# Nanobody binder to a Bacillota HPt domain-containing protein

Target, HPt domain-containing protein (Bacillota): MQTFKEIFEAYGADYETTMERFMGSEETYREFLDMLFDDDNLANLGEAIESGNLDMAFEAAHTLKGVAGNMGLKRLYEAVCDMVDPLRRREQRNDYDVLYESVKTEFHEVDKLRQSLKKGERI

Starting binder, a nanobody: QVQLVESGGGLVQAGGSLRLSCAASGFTLRIAIVYWYRQAPGKEREWVAAINNKGDKTEYADSVKGRFTISRDNAKNTVYLQMNSLKPEDTAVYYCYVLLLLSYWGQGTQVTVSA

In silico complex, binder last:
Amino acid sequence: MQTFKEIFEAYGADYETTMERFMGSEETYREFLDMLFDDDNLANLGEAIESGNLDMAFEAAHTLKGVAGNMGLKRLYEAVCDMVDPLRRREQRNDYDVLYESVKTEFHEVDKLRQSLKKGERI
Amino acid sequence: QVQLVESGGGLVQAGGSLRLSCAASGFTLRIAIVYWYRQAPGKEREWVAAINNKGDKTEYADSVKGRFTISRDNAKNTVYLQMNSLKPEDTAVYYCYVLLLLSYWGQGTQVTVSA
């Protein structure tokens, strides 16, 4: 079985920088990660993009960016930033759905990370 | 709506004590990690103390270790920084910083330590 650090770094995240933020508590990190998946911000972003509501889209994307940054989820963070930058300006674009699909893909990879970190926990 | 309100700052003589409070509304601190930072004029903001969500782990910057104590009272949704044996070099604006899924900064409270 891989350690938390090995799993986290295989995802591409910086274990030491992130765990400093969580005071070295892998348990607390797992709890925050579970909360991320109880949150509706990804779905809210999708709905806002479908409806063309750029204000709601920016707020949802900006929230996801903040969470991803705090949790050291670099790949998700970068995908969300690609949406946040034009959404901050309320830019009219025809590719927000493509950018959203990238965010969804990275969010799914974070769920795989989350499940792997749970398997590394004994009980 | 999330709010963080720091209080307890002021002017104190060297060797004195102050207790800072950071009270949260709109969310619970019970599951959050809380930090105190400070920023002296012309200096970068620096970390001072941290307390985990359970309150059973605390960490301190070397410059304040043994003099400052961070604590939490989850029933009052408040985190404290007890500052003892204050020195002029502790003069700064003190900020609480809360890590939940998002992070939040307070507006700061001024601490001035006179000789």

Both chains are numbered sequentially from their first residue, so binder positions do not follow an antibody numbering scheme. HPt domains typically relay phosphate groups in bacterial signaling.

The site lay mostly on target helices. Phe22, Met23, Phe32, Met35, Leu36 and Val67 gave it an oily character, Glu27, Glu31 and Asp39 added negative charge, and Thr28, Thr63 and Asn70 were polar.

In the starting model, binder CDR1 placed Ile31 against Met35 and Ile33 against Phe22, Met23 and Thr28, while the Tyr35 side chain hydrogen-bonded to the backbone of Arg21. In CDR2, Lys54 formed a salt bridge with Glu27, Asn53 hydrogen-bonded to Thr28 and Glu31, and Ala50, Asn52, Lys57 and Glu59 met Met23. In CDR3, Leu99, Leu101 and Leu102 covered the oily surface and its edges.

Structures and binding effects here were all computed; nothing was measured in the laboratory. Each trial was compared with the baseline, the best design so far, which was replaced only by a variant predicted to be better.

## Trial 1

With Ala50Ile, Ile51Gln and Leu100Val in place, the binder was predicted to bind the target far worse, so the baseline stayed. In CDR2, Ile50 still met Met23, and Gln51 touched it as lightly as Ile51 had. In CDR3, Val100 grazed Phe32 and Met35, where Leu100 had grazed Phe32 and Asn70. Asn52 lost its contact with Met23. These small shifts do not explain so large a drop; perhaps polar Gln51 suited its surroundings less well than oily Ile51.

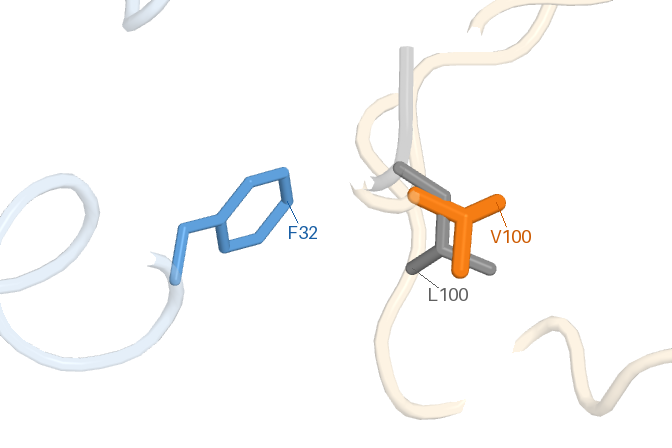
Close-up of Leu100Val near target Phe32, with the old side chain gray, the new one orange and the target residue blue. Each close-up shows one of several predicted models, with close polar atoms joined by dashes; a bond that most other predictions lack is treated as absent in the text.

## Trial 2

Lys54His, Lys57Phe and Leu101His were evaluated together, and the predicted call was strongly unfavorable; the baseline stayed. His54 exchanged the salt bridge with Glu27 for a hydrogen bond and contact with Glu31. Phe57 kept touching Met23 but lost the side-chain hydrogen bond to its backbone. His101 gained a hydrogen bond to Asp39 and kept Val67, but gave up Phe32, Met35 and Leu36. A likely factor is that polar His101 suited that oily patch less well than Leu101.

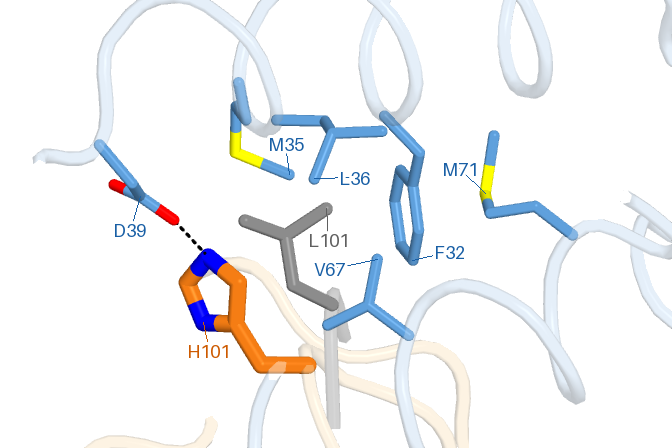
Close-up of Leu101His with target Phe32, Met35, Leu36, Asp39, Val67 and Met71.

## Trial 3

Predicted affinity after Leu100Ile and Leu102Phe stood far below that of the baseline, which was kept. Both positions are in CDR3. Leu100 had only grazed Phe32 and Asn70, while Leu102 had sat against Thr63, Gly66 and Val67. The variant's binding pose was too uncertain to read new contacts. Phe102 is bulkier than Leu102, and may not have fitted there.

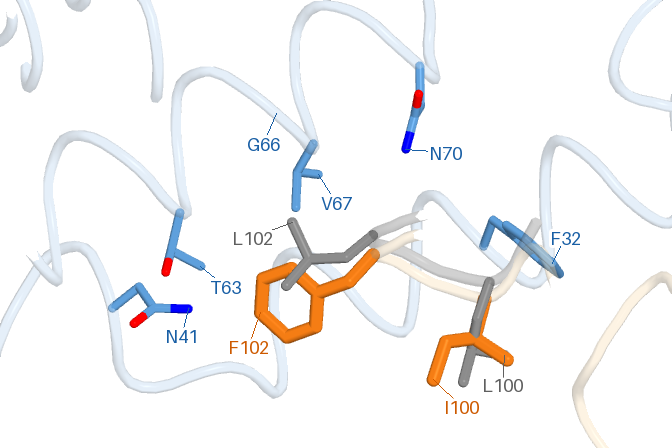
Close-up of Leu102Phe and Leu100Ile with target Phe32, Asn41, Thr63, Gly66, Val67 and Asn70.

## Trial 4

Here Tyr35Leu and Leu101Ile were predicted to lower binding by a large margin, and the baseline stayed. Tyr35 had used its side chain to hydrogen-bond to the backbone of Arg21. Leu101 had covered Phe32, Met35, Leu36 and Val67, with its own backbone hydrogen-bonded to Asn70. No reliable pose was available for the variant. Leu35 cannot form a side-chain hydrogen bond, which may have contributed, but the two changes cannot be separated.

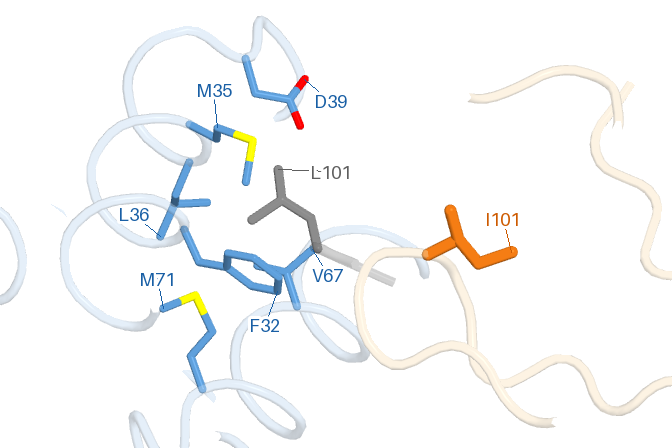
Close-up of Leu101Ile, with the variant laid onto the earlier design's pose, and target Phe32, Met35, Leu36, Asp39, Val67 and Met71.

## Trial 5

With Ala32Arg, Asn52Tyr and Leu102Thr in place, the binder was predicted to bind much worse than the baseline, which stayed. Ala32, in CDR1, had made no steady contact with the target; Asn52 had met Met23, and Leu102 had met Thr63, Gly66 and Val67. The replacements' contacts could not be modelled with confidence. One possible reason is the large, charged Arg32 taking the place of a very small residue.

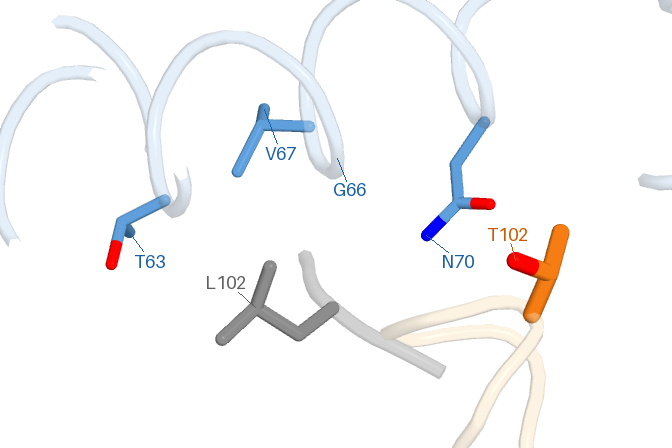
Close-up of Leu102Thr, with the variant laid onto the earlier design's pose, and target Thr63, Gly66, Val67 and Asn70.

## Trial 6

Ile31Asn and Ala32Gly were evaluated as a pair, and the predicted call was favorable; both changes were carried into the new baseline. Asn31 only brushed Phe32 and Met35, whereas Ile31 had rested firmly on Met35. Gly32, like Ala32, made no steady contact. Elsewhere, Ser103 in CDR3 gained a hydrogen bond to Asn70. That bond may have helped offset the lost oily contact, though the contacts do not settle which change mattered.

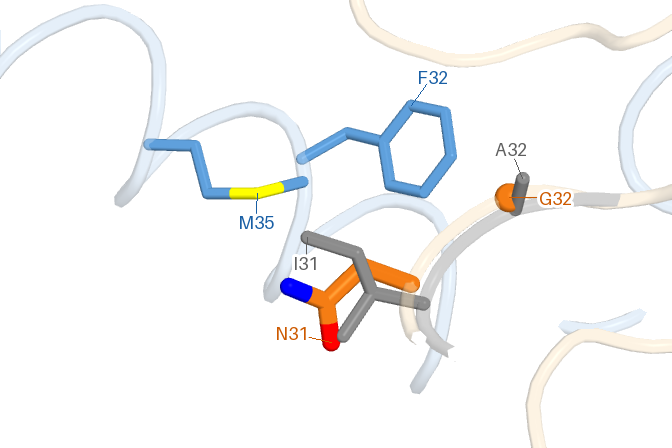
Close-up of Ile31Asn and Ala32Gly with target Phe32 and Met35.

## Trial 7

Predicted affinity after Ala50Thr, Leu99Ala and Leu101Ile stood far below that of the baseline, which was retained. Ala50 had met Met23, Leu99 had lain against Arg21, Phe22 and Asn70, and Leu101 had covered the patch from Phe32 to Val67. The new pose was not trustworthy enough to compare contacts. Ala99 is much smaller than Leu99, so lost oily coverage is a plausible cause.

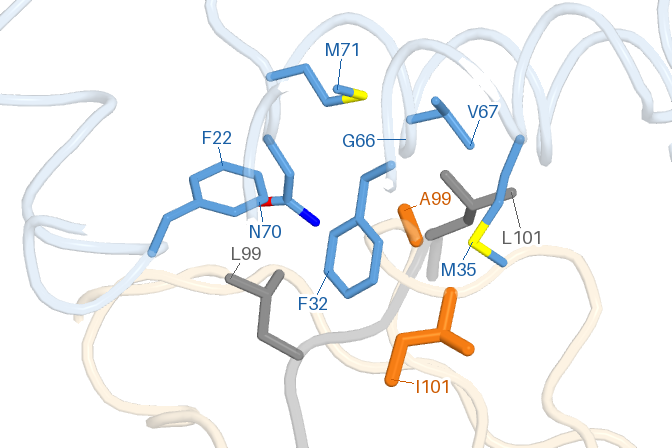
Close-up of Leu101Ile and Leu99Ala with target Phe22, Phe32, Met35, Gly66, Val67, Asn70 and Met71.

## Trial 8

Here Leu99Val and Leu102Phe were predicted to lower binding greatly, leaving the baseline in place. Leu99 had covered Arg21, Phe22 and Asn70, and Leu102 had covered Thr63, Gly66 and Val67. The model gave no dependable placement for either new side chain. Val99 is shorter than Leu99 and may have reached these neighbors less well, but Phe102 changed at the same time.

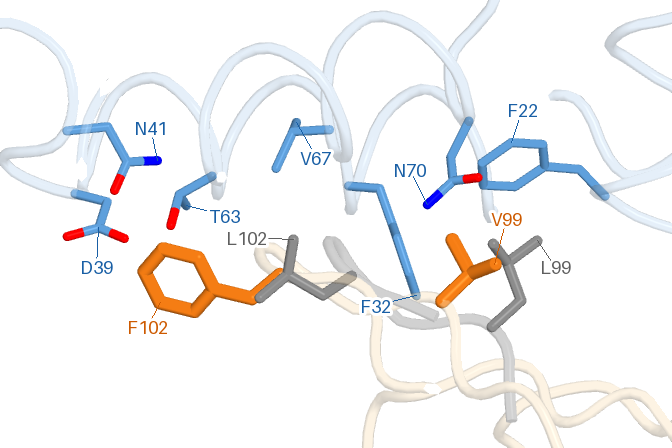
Close-up of Leu99Val and Leu102Phe with target Phe22, Phe32, Asp39, Asn41, Thr63, Val67 and Asn70.

## Trial 9

With Lys54Tyr, Leu100Asn and Leu101Gln in place, the binder was predicted to bind far worse, and the baseline stayed. Tyr54 gained a hydrogen bond to Glu31, where Lys54 had only grazed Glu27 and Glu31. Asn100 touched Phe32 alone, and lightly. Gln101 kept its backbone hydrogen bond to Asn70 and its contact with Met35, but lost Phe32, Leu36 and Val67. Replacing an oily side chain with a polar one at 101 probably contributed.

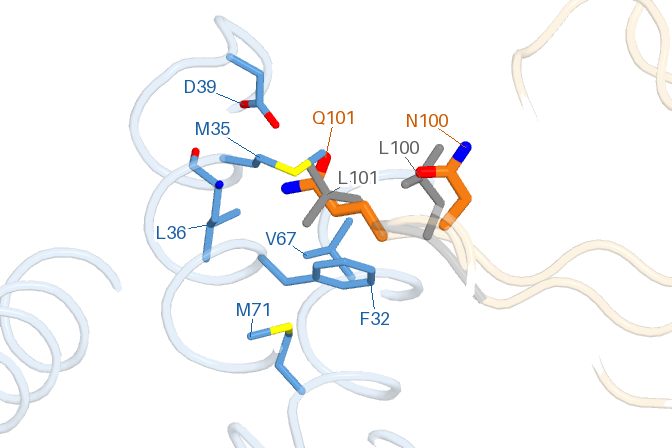
Close-up of Leu101Gln and Leu100Asn with target Phe32, Met35, Leu36, Asp39, Val67 and Met71.

## Trial 10

Ile33Phe and Leu100Ile were evaluated together, and the predicted call was strongly unfavorable; the baseline was unchanged. Ile33 had filled the space beside Phe22, Met23 and Thr28, while Leu100 had made only light contact with Phe32, Met35 and Asn70. The variant's pose was unclear. The larger ring of Phe33 may have been hard to accommodate.

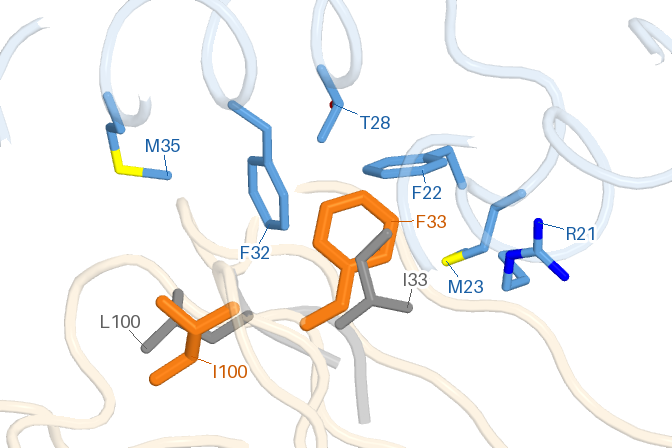
Close-up of Ile33Phe and Leu100Ile with target Arg21, Phe22, Met23, Thr28, Phe32 and Met35.

## Trial 11

Predicted affinity after Asn52Lys and Glu59Asp stood about level with that of the baseline, which was kept. Lys52 stayed against Met23 and added a hydrogen bond to Ser25. Asp59 only skimmed Met23, which Glu59 had met more fully. Asp is shorter than Glu, so a small loss at 59 may have offset a small gain at 52.

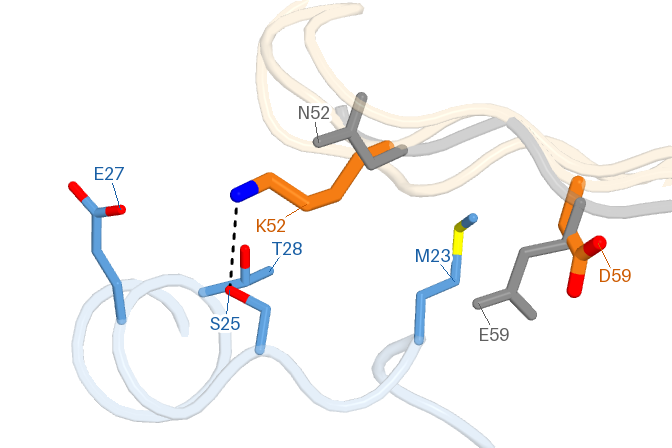
Close-up of Asn52Lys and Glu59Asp with target Met23, Ser25, Glu27 and Thr28.

## Trial 12

Here Ile33Val and Leu101Ile were predicted to lower binding by a wide margin, and the baseline stayed. Ile33 had met Phe22, Met23 and Thr28; Leu101 had covered Phe32, Met35, Leu36 and Val67. No new contacts could be assigned reliably. Val33 is smaller than Ile33 and may have filled its space less well, though Ile101 could equally have been responsible.

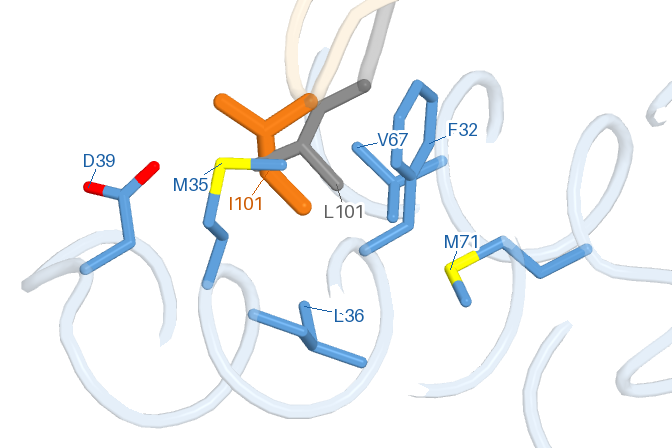
Close-up of Leu101Ile with target Phe32, Met35, Leu36, Asp39, Val67 and Met71.

## Trial 13

With Asn52Asp, Asn53His and Leu101Ile in place, the binder was predicted to bind worse, so the baseline stayed. Asp52 made only slight contact with Met23. His53 kept the hydrogen bond to Glu31 and added contact with Thr28. Ile101 held Met35, Val67 and the backbone hydrogen bond to Asn70, but lost Phe32 and Leu36. Ile is as oily as Leu but differently shaped, which may explain the reduced coverage.

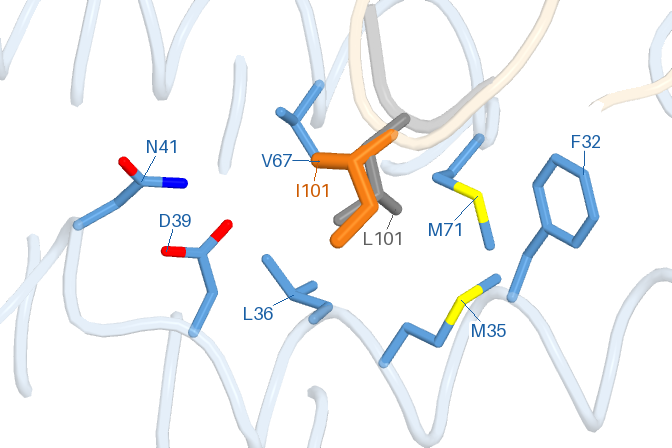
Close-up of Leu101Ile with target Phe32, Met35, Leu36, Asp39, Asn41, Val67 and Met71.

## Trial 14

Lys57Ser, Leu100Thr and Leu102Gln were evaluated together, and the predicted call was favorable; all three were carried into the new baseline. Ser57 lost the hydrogen bond to the backbone of Met23 and most of the contact with that residue. Thr100 still grazed Phe32. Gln102 kept Thr63 but left Gly66 and Val67, while Leu99 gained contact with Phe32. The contacts do not fully explain the gain, but they suggest that the lost ones were dispensable in this combination.

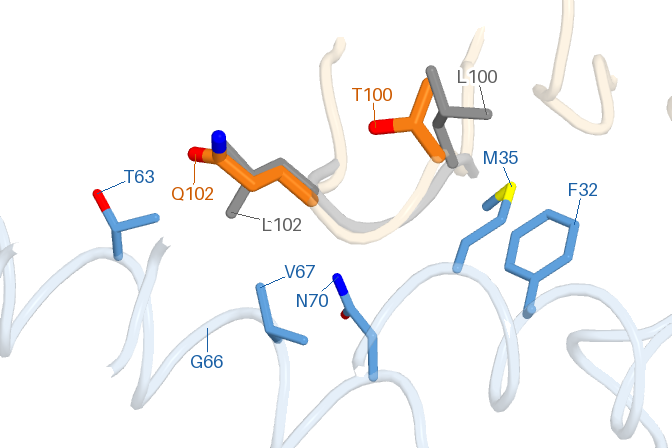
Close-up of Leu102Gln and Leu100Thr with target Phe32, Met35, Thr63, Gly66, Val67 and Asn70.

## Trial 15

Predicted affinity after Gly55His, Asp56Gly and Ser103Asp stood above that of the baseline, and the three changes were carried forward. His55 gained a hydrogen bond and close contact with Glu31, where Gly55 had made none. Gly56, like Asp56, had no steady contact. Asp103 sat more firmly against Asn70 than Ser103 had. Lys54 moved from its salt bridge with Glu27 to contact with Glu31, Asn52 gained a hydrogen bond to Thr28, and Leu101 gained contact with Phe32, while Asn53 lost its bond to Glu31. His55 offering a polar partner to acidic Glu31 is a plausible contributor.

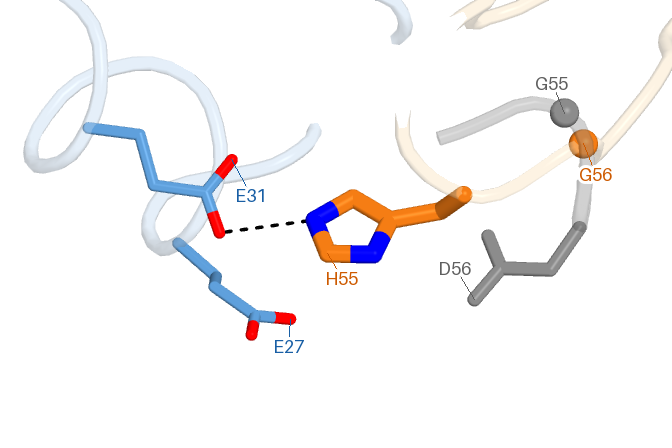
Close-up of Gly55His and Asp56Gly with target Glu27 and Glu31.

## Trial 16

Here Tyr35Phe, Tyr97Phe and Leu101Val were predicted to lower binding greatly, and the baseline stayed. Tyr35 had hydrogen-bonded to the backbone of Arg21, Tyr97 in CDR3 had lightly touched Asn70, and Leu101 had covered Phe32, Met35, Leu36, Asp39 and Val67. The variant's pose could not be trusted. Phe35 keeps the aromatic ring but cannot form the side-chain hydrogen bond, a likely part of the loss.

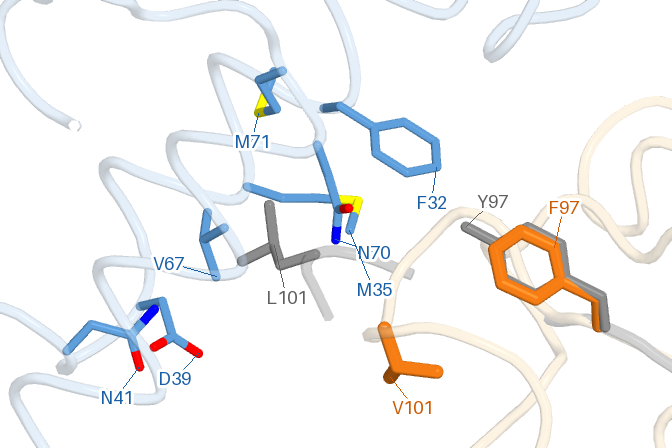
Close-up of Leu101Val and Tyr97Phe, with the variant laid onto the earlier design's pose, and target Phe32, Met35, Asp39, Asn41, Val67, Asn70 and Met71.

## Trial 17

With Gly32Leu, His55Lys and Leu99Met in place, the binder was predicted to bind much worse, and the baseline was retained. Gly32 had just touched Phe32, His55 had engaged Glu31, and Leu99 had covered Arg21, Phe22, Phe32 and Asn70. None of the replacements could be placed confidently. Leu32 is far bulkier than Gly32 and may have fitted poorly, but its effect cannot be isolated.

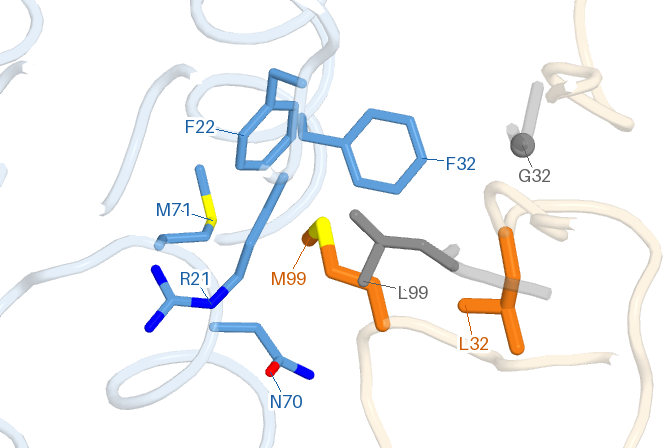
Close-up of Leu99Met and Gly32Leu with target Arg21, Phe22, Phe32, Asn70 and Met71.

## Final design

The best design was the one from Trial 15, predicted to bind far better than the start. It carried Ile31Asn, Ala32Gly, Gly55His, Asp56Gly, Lys57Ser, Leu100Thr, Leu102Gln and Ser103Asp.

Final binder: QVQLVESGGGLVQAGGSLRLSCAASGFTLRNGIVYWYRQAPGKEREWVAAINNKHGSTEYADSVKGRFTISRDNAKNTVYLQMNSLKPEDTAVYYCYVLTLQDYWGQGTQVTVSA

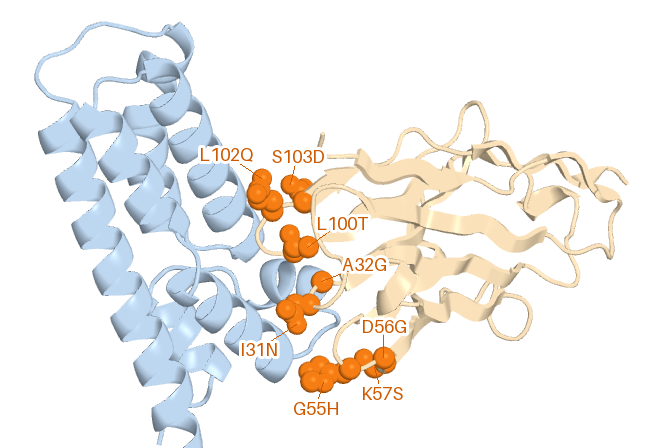
The whole final complex, with the target pale blue, the binder pale orange and the side chains that differ from the start shown as orange spheres.

## What this target wants from a binder

No change was tested alone, so these lessons are what the predictions favor, not settled rules.

The predictions favor Leu at 101, set against Phe32, Met35, Leu36 and Val67. Ile, Val, His and Gln there all appeared in weaker variants. They also favor Leu at 99, beside Phe22 and Phe32, over Ala, Val or Met, and Ile at 33, beside Phe22 and Met23, over Phe or Val. Tyr35 appears valuable for its side-chain hydrogen bond to Arg21's backbone; neither Leu nor Phe can replace that bond.

Near Glu31, the favored pair is Lys54, which forms a salt bridge with it in the final model, and His55, which hydrogen-bonds to it. Small or polar residues were accepted at the edges: Asn31, Gly32, Ser57, Thr100, Gln102 and Asp103. Position 52 tolerated Lys alongside Asp59.

The predictions advise against polar side chains at 101, bulky ones at 32 and Phe at 102. They also caution against judging a design by its number of contacts: two improved variants gave up oily contacts, while some much weaker ones gained hydrogen bonds.